The surface this nanobody covers is mostly one helix of a Falsiroseomonas response regulator, along with the loops nearby. The helix exposes a hydrophobic strip of leucine, methionine and alanine, bordered by polar and acidic side chains.

Target sequence: MQARRQSAPEVFRLDITAPPQRPARAERRPRHDEHPARTVLVVEDETLSAMAMAETLEQSGFHVSGMAGSETEALQLAAAAPPAFAVVDIKLGHGGNGLNVGRVLTQRGVTVLYASAYGPGFRQEMEDSGGRACLQKPFAVADLPGALEALEQLGRGQAPRAWPPGFHLFVD

Starting nanobody (VHH): QLQLVESGGGLVQAGGSLRLSCTASGSVLVMGWFRQGPGKEREFVAYISRTSGRRYYADSVKGRFTISRDNAKNTLYLQMNSLKSEDTAVYYCAAQLPSSVDAYVWGKGTRVTVSS

The two are predicted to dock like this:
Amino acid sequence: MQARRQSAPEVFRLDITAPPQRPARAERRPRHDEHPARTVLVVEDETLSAMAMAETLEQSGFHVSGMAGSETEALQLAAAAPPAFAVVDIKLGHGGNGLNVGRVLTQRGVTVLYASAYGPGFRQEMEDSGGRACLQKPFAVADLPGALEALEQLGRGQAPRAWPPGFHLFVD
Amino acid sequence: QLQLVESGGGLVQAGGSLRLSCTASGSVLVMGWFRQGPGKEREFVAYISRTSGRRYYADSVKGRFTISRDNAKNTLYLQMNSLKSEDTAVYYCAAQLPSSVDAYVWGKGTRVTVSS
């Protein structure tokens, strides 16, 4: 069985040839620096992993606004269409660093959830970047929406009722 | 353990067609087609969402290739029409495993050769 990562493919845009699915009544309109509710940018250099994250998030009522495989692309996509959330893999191929992406996105008001194999050994760096939480690898893809729902609840001033294993919230 | 078996590759004249199949030994969230041409990096070709049925294609194949799936047979298909010499590659099926976001499996690949 061959489970080797190859060079990251070029970023691809989602094909939206299927008719758009409009929500029944959209959430409140963003004012100046607000992001549309439940929009998510996925930053992950492994194409299959990014697609699995996107698939699972869409199944749970999030809208994935883009998938980026590099720091440069992530920042370009976020500038073009600012998301409410970003899921950012710390380790990006070709020397990329998800902490740099998270730092910039946090400064732009995006709520950042890191996906990290490093766990407690990298907690300080993730917190210093302004990220709100991490989901420690390995995690089941199905746990990703619950992590974002917890952050959504916190952003509304509510205590989350539940969160998945390996979810670590960063306070203050 | 999940296994992926591709079939349907072969030699075909430019402008011709081939249909590739990939059968998974179990149900998976994400399956997609990739390819690696001579001296090139492996690249994404096509994906179909299990939930929405939405189809995604690399720009180089859009309009010529059609992805589909048969969920009852755990089988992914790639219909390749209007083949060009630059489509010559080993075509791989790949799947993401539900146990971990970074766990995935590749098939052994099936060779497609497009002759002028």

The structures and effects below are all computed predictions, plausible but untested by experiment. Numbering is sequential along each chain, with no antibody scheme, and each variant is built on the running best and compared with it.

Assuming the binder acquires Leu29Phe, the complex is predicted to be about as stable as before. Leucine rests against target Ala52 and Glu55, and the ring extends that reach to Thr56, Gln59 and Val141. The extra contact brings no clear benefit, so leucine stays.

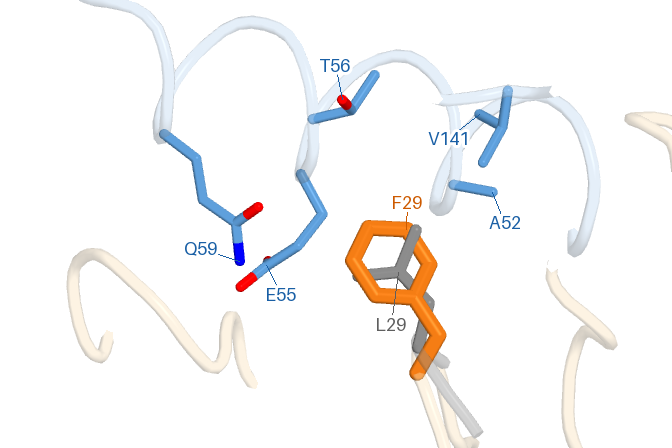
Leu29Phe near target Ala52, Glu55, Thr56, Gln59 and Val141, with the old side chain gray, the new one orange and target residues blue. Only one of the repeated predictions is pictured each time, with dashes for its possible hydrogen bonds; the text counts only contacts that most of the models share.

Swapped into the running best, Ala94Met severely impairs predicted binding. Alanine sits against target Leu48, whereas with methionine the binder cannot be placed reliably. There is probably too little room for a long side chain, and alanine is kept.

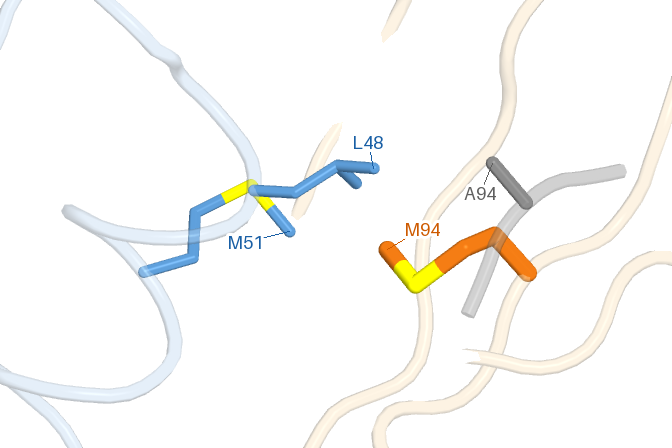
Ala94Met with target Leu48 and Met51.

Arg54Tyr is computed to be binding-neutral. Arginine only grazes target Glu58, and tyrosine finds no lasting partner as the binder shifts. The mutation is not adopted.

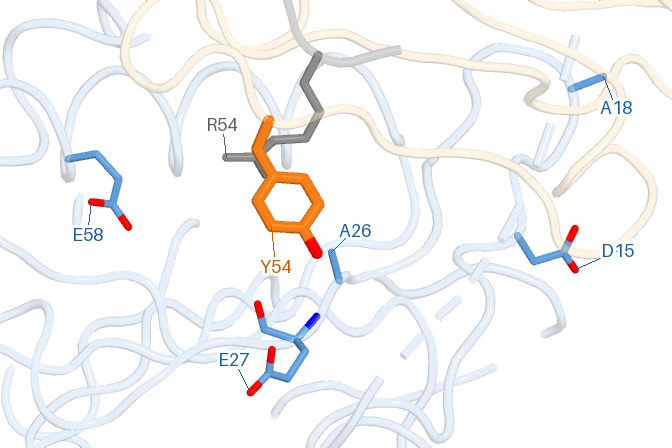
Arg54Tyr with target Asp15, Ala18, Ala26, Glu27 and Glu58.

As for Ser100Thr, this variant is expected to bind more loosely. Both residues brush the target from Pro138 to Val141, but neighbouring binder Val101 loses its backbone hydrogen bond to target Ser49. Threonine's branching may disturb the loop, so serine remains.

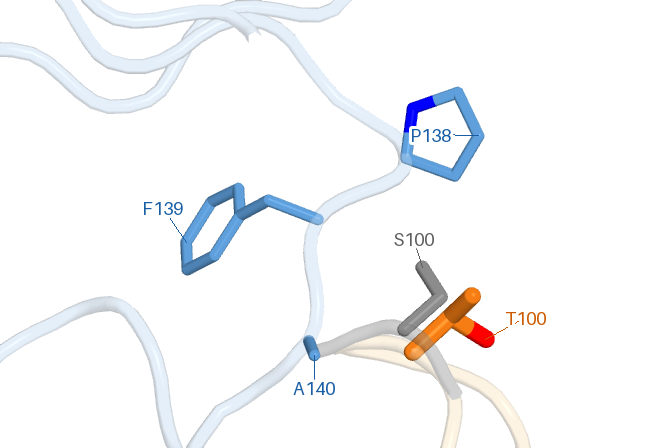
Ser100Thr beside target Pro138, Phe139 and Ala140.

If the binder takes on Ser52Asn, the modelled complex becomes more stable. Serine has no persistent contact, while asparagine lightly touches target Glu58 in a shifted pose. So faint a contact does not explain the gain, but this becomes the running best.

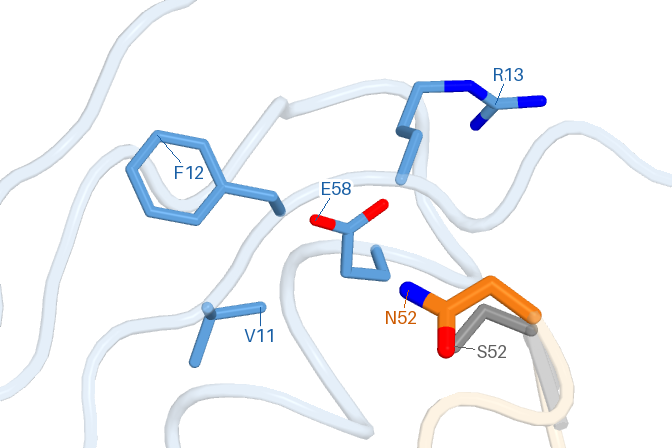
Ser52Asn with target Val11, Phe12, Arg13 and Glu58, the old binder overlaid on the new pose.

Introduced into that design, Tyr47Gln weakens predicted binding. Tyrosine both lies against target Met51 and hydrogen-bonds to Glu55, and glutamine keeps only the first contact. The binder moves, bringing its Tyr56 onto target Met51 and its Thr51 off target Glu58. Tyrosine stays, its ring and hydroxyl apparently suiting this boundary between hydrophobic and acidic surface.

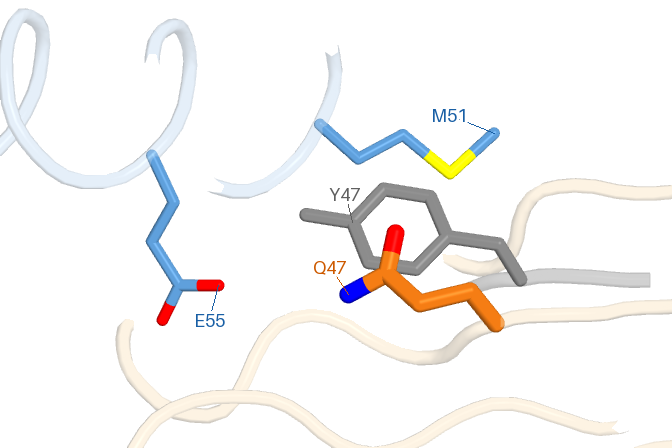
Tyr47Gln with target Met51 and Glu55.

Arg54Ile is neutral for modelled binding. The pose changes, but neither side chain engages the target consistently, and arginine is retained.

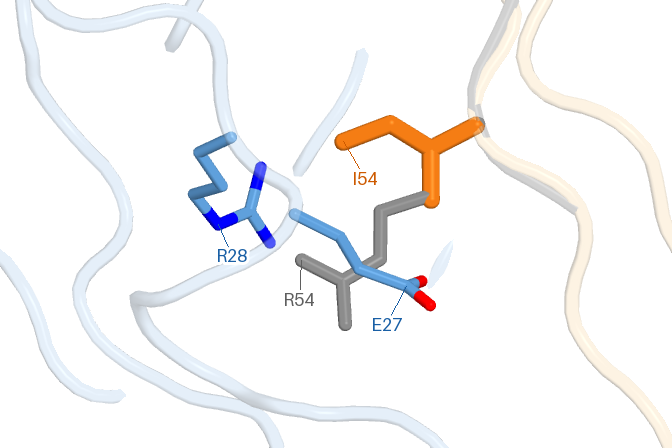
Arg54Ile with target Glu27 and Arg28, the old binder overlaid on the new pose.

With Tyr104His, the binder is predicted to hold the target more tightly. Histidine preserves tyrosine's contact with target Leu48 and its hydrogen bond to target Ser49, and also settles against Glu46. A smaller, polar ring may fit better beside that acidic residue. His104 joins Asn52 in the running best.

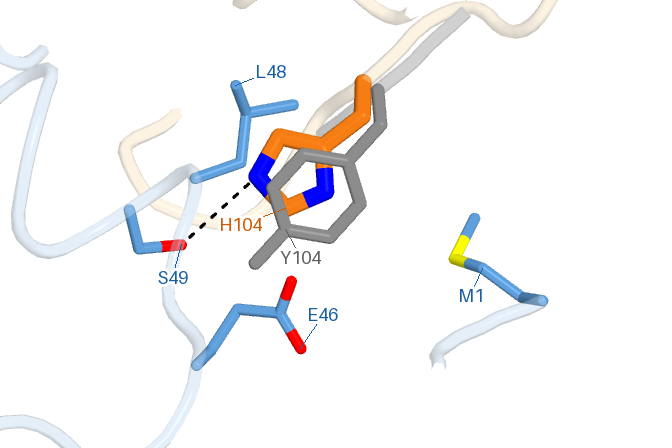
Tyr104His with target Met1, Glu46, Leu48 and Ser49.

Should the binder acquire Leu29His, the complex is expected to be less stable. Histidine keeps leucine's contact with target Glu55 and adds a hydrogen bond to Gln59 as the pose shifts. Since phenylalanine is tolerated here, polarity is a likelier problem than size: the new bond may not repay the cost of stripping water from the ring. Leucine stays.

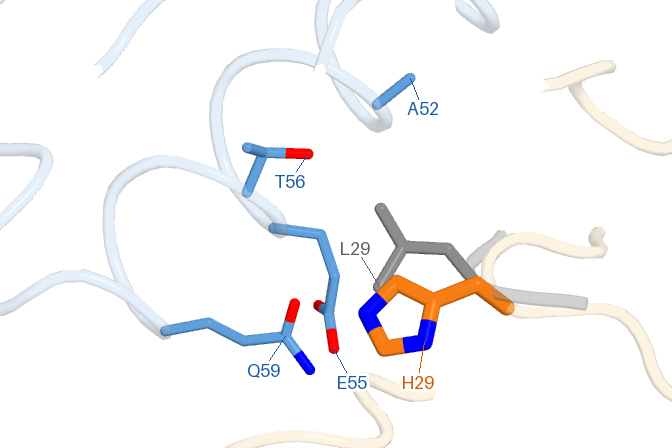
Leu29His with target Ala52, Glu55, Thr56 and Gln59.

Placed in the running best, Gln96Leu impairs computed binding. Glutamine rests on target Ala52, while leucine only skims Leu48, Ser49, Ala52 and Val141. The binder repositions and its Val30 meets target Leu48, without making up the loss. Leucine's shape seems a poor match, and it is dropped.

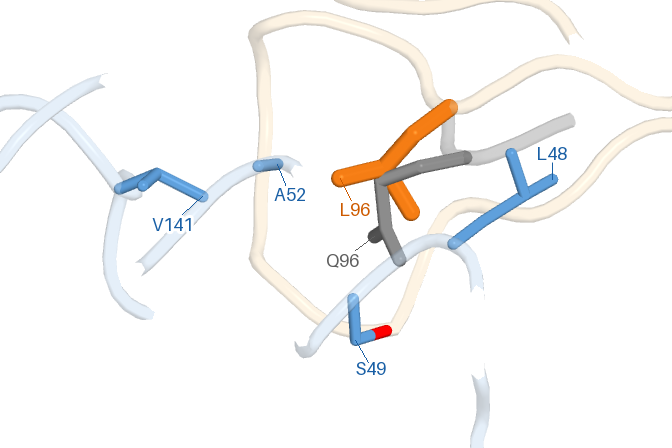
Gln96Leu with target Leu48, Ser49, Ala52 and Val141.

Arg54Lys is binding-neutral in the prediction. The positive charge is preserved and neither residue has a steady target partner, so the running best is unchanged.

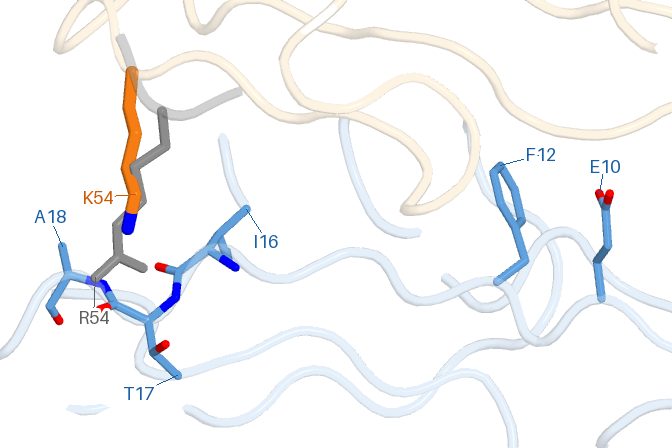
Arg54Lys with target Glu10, Phe12, Ile16, Thr17 and Ala18.

Regarding Thr51Arg, the variant is modelled to bind much like the running best. Arginine gives up threonine's side-chain hydrogen bonds to target Glu55 and Gln59, but retains the backbone bond to Glu55 and the packing against Glu58 and Gln59. In the altered pose, binder Asp102 nears the like-charged target Asp89, and binder His104 leaves target Glu46. A positive charge near the helix's glutamates may offset these costs. Threonine is kept.

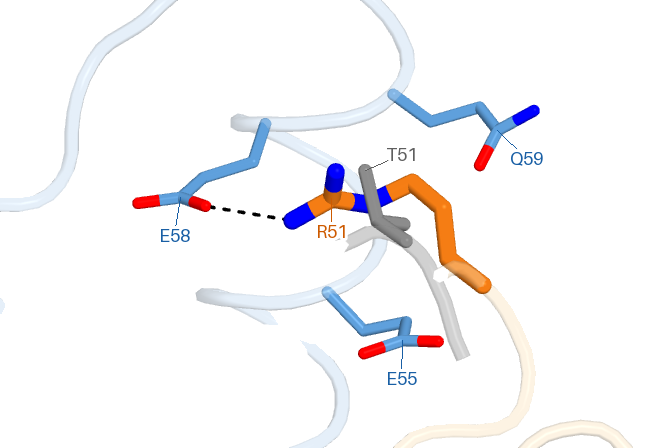
Thr51Arg with target Glu55, Glu58 and Gln59.

Assuming the binder picks up Gln96Val, the predicted complex is more stable. Valine holds glutamine's contact with target Ala52 and adds Leu48. As the pose adjusts, binder Val101 moves onto target Ala52, giving up its packing against Lys137 and Val141 and its backbone hydrogen bond with Phe139. Given the leucine result, valine's compact, branched shape probably matters more than hydrophobicity alone. Val96 is carried forward.

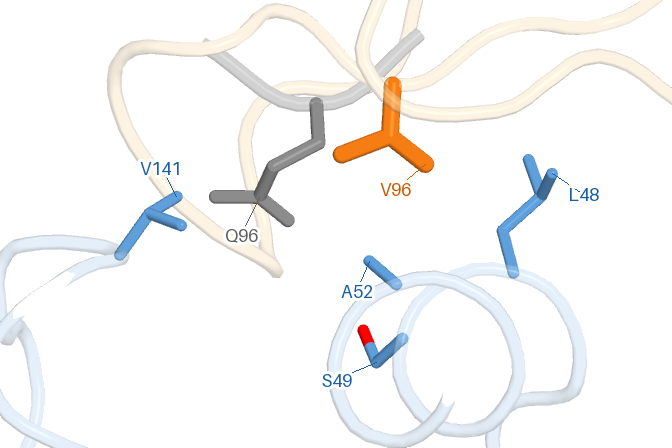
Gln96Val with target Leu48, Ser49, Ala52 and Val141.

Swapped into this new running best, the reversion His104Tyr sharply reduces predicted binding. Tyrosine hydrogen-bonds to target Glu46 and Ser49 but loses histidine's packing against Glu46 and Leu48. The binder shifts, and its Val101 trades target Ala52 for Ser49, Val141 and the backbone bond with Phe139. Close fit appears to count for more than added hydrogen bonds, and histidine stays.

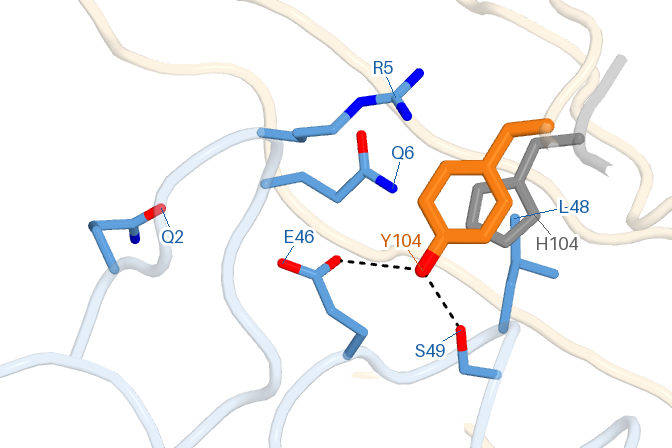
His104Tyr with target Gln2, Arg5, Gln6, Glu46, Leu48 and Ser49.

Ser100Arg is expected to be neutral for binding. Serine just brushes target Phe139 and Val141, whereas arginine leans on Pro138, and binder Ser99 gains a backbone hydrogen bond with target Val141. The mutation is not kept, though it suggests that threonine's trouble here is branching rather than bulk.

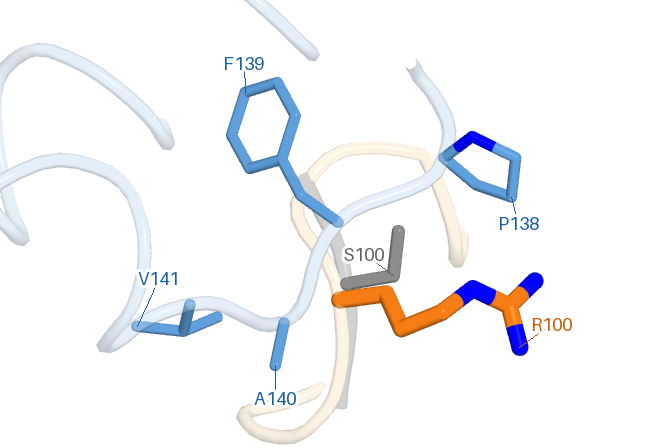
Ser100Arg with target Pro138, Phe139, Ala140 and Val141.

As for Arg55Thr, predicted binding is about level with the running best. Arginine makes only glancing contact with target Asp15 and threonine has none that lasts, so little seems to be at stake. Arginine remains.

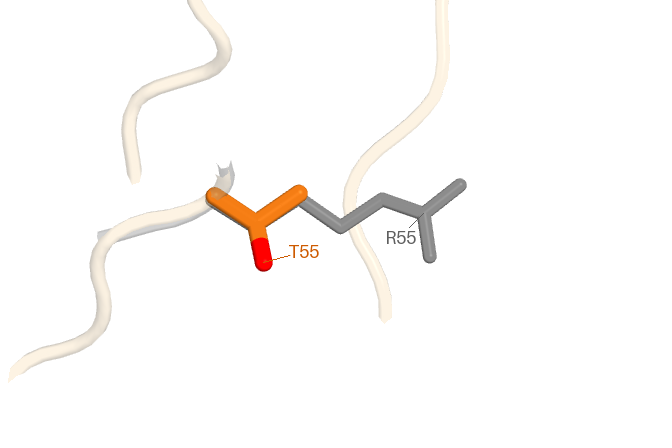
Arg55Thr, with no target residue near enough to be drawn.

If the binder acquires His104Phe, the computed complex is less stable. Phenylalanine still lies against target Glu46 and Leu48 but cannot hydrogen-bond to target Ser49. Binder Val101 also leaves target Ala52, regaining Val141 and the backbone bond with Phe139. Together with the tyrosine variants, this suggests that the position needs both the packing and the polar bond, and histidine is retained.

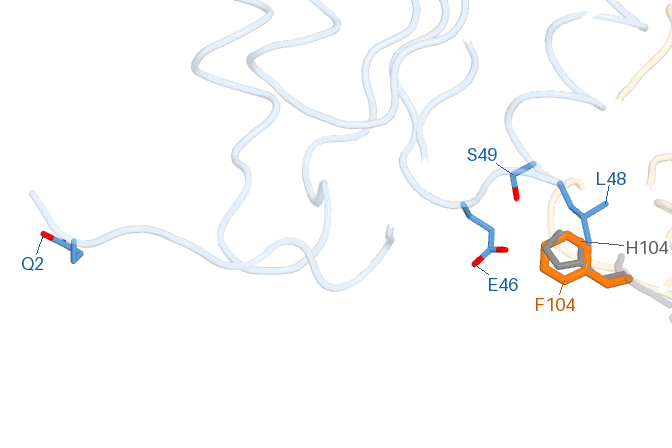
His104Phe with target Gln2, Glu46, Leu48 and Ser49.

Made in the running best, the binder mutation Ser49Asp greatly weakens predicted binding. Serine hydrogen-bonds to target Glu55, whereas aspartate puts a negative charge beside it, and repulsion is the likely result. In the shifted pose, binder Leu29 loses target Ala52, while binder Val30 and the Thr51 backbone both let go of target Glu55. Serine stays.

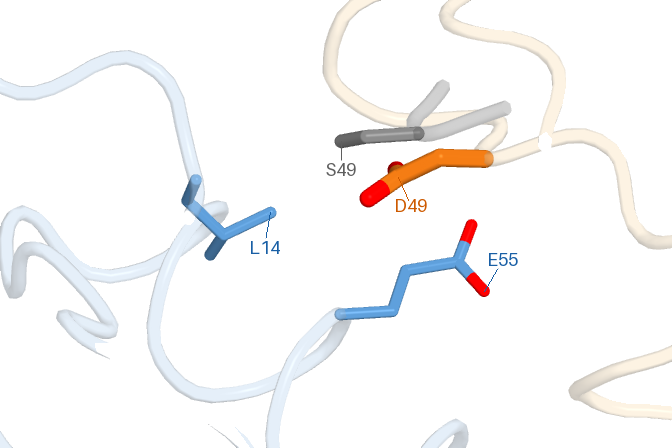
Binder Ser49Asp with target Leu14 and Glu55.

The best design overall carries Ser52Asn, Gln96Val and Tyr104His. It is predicted to bind far better than the starting nanobody, with a confidently modelled interface.

Final sequence: QLQLVESGGGLVQAGGSLRLSCTASGSVLVMGWFRQGPGKEREFVAYISRTNGRRYYADSVKGRFTISRDNAKNTLYLQMNSLKSEDTAVYYCAAVLPSSVDAHVWGKGTRVTVSS

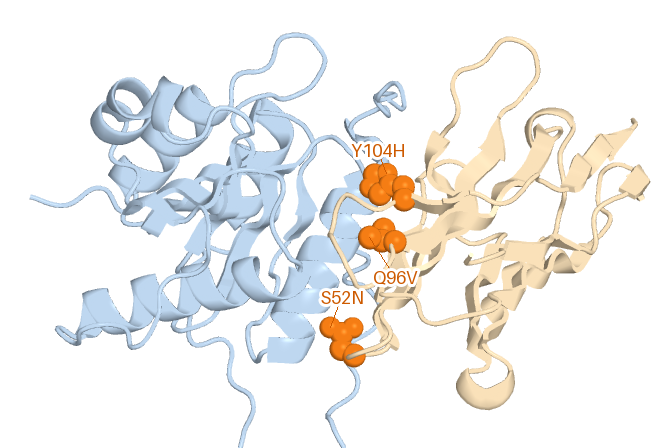
The whole final complex, with the target pale blue, the binder pale orange and side chains that differ from the start as orange spheres.

The predictions favor a binder that covers the target's Leu48, Met51 and Ala52 with closely fitting hydrophobic groups. That means a small residue at binder position 94, compact valine at 96, and nonpolar leucine or phenylalanine at 29. Binder Val30, Phe34, Phe44, Val101 and Trp106 complete the hydrophobic face, although no variant tests them.

The favored polar contacts centre on two target residues. Target Glu55 takes hydrogen bonds from binder Tyr47, Ser49 and Thr51 and the Arg50 backbone. Target Ser49 bonds with binder Asp102, the Val101 backbone and His104, whose small polar ring also fits against target Glu46 and Leu48. Binder positions 51, 54 and 55 tolerate the substitutions tried, and asparagine is preferred to serine at 52 for unclear reasons.

On the binder, the predictions argue most strongly against a negative charge at 49, a long side chain at 94 and a return to tyrosine at 104. They also disfavor histidine at 29, glutamine at 47, leucine at 96, threonine at 100 and phenylalanine at 104.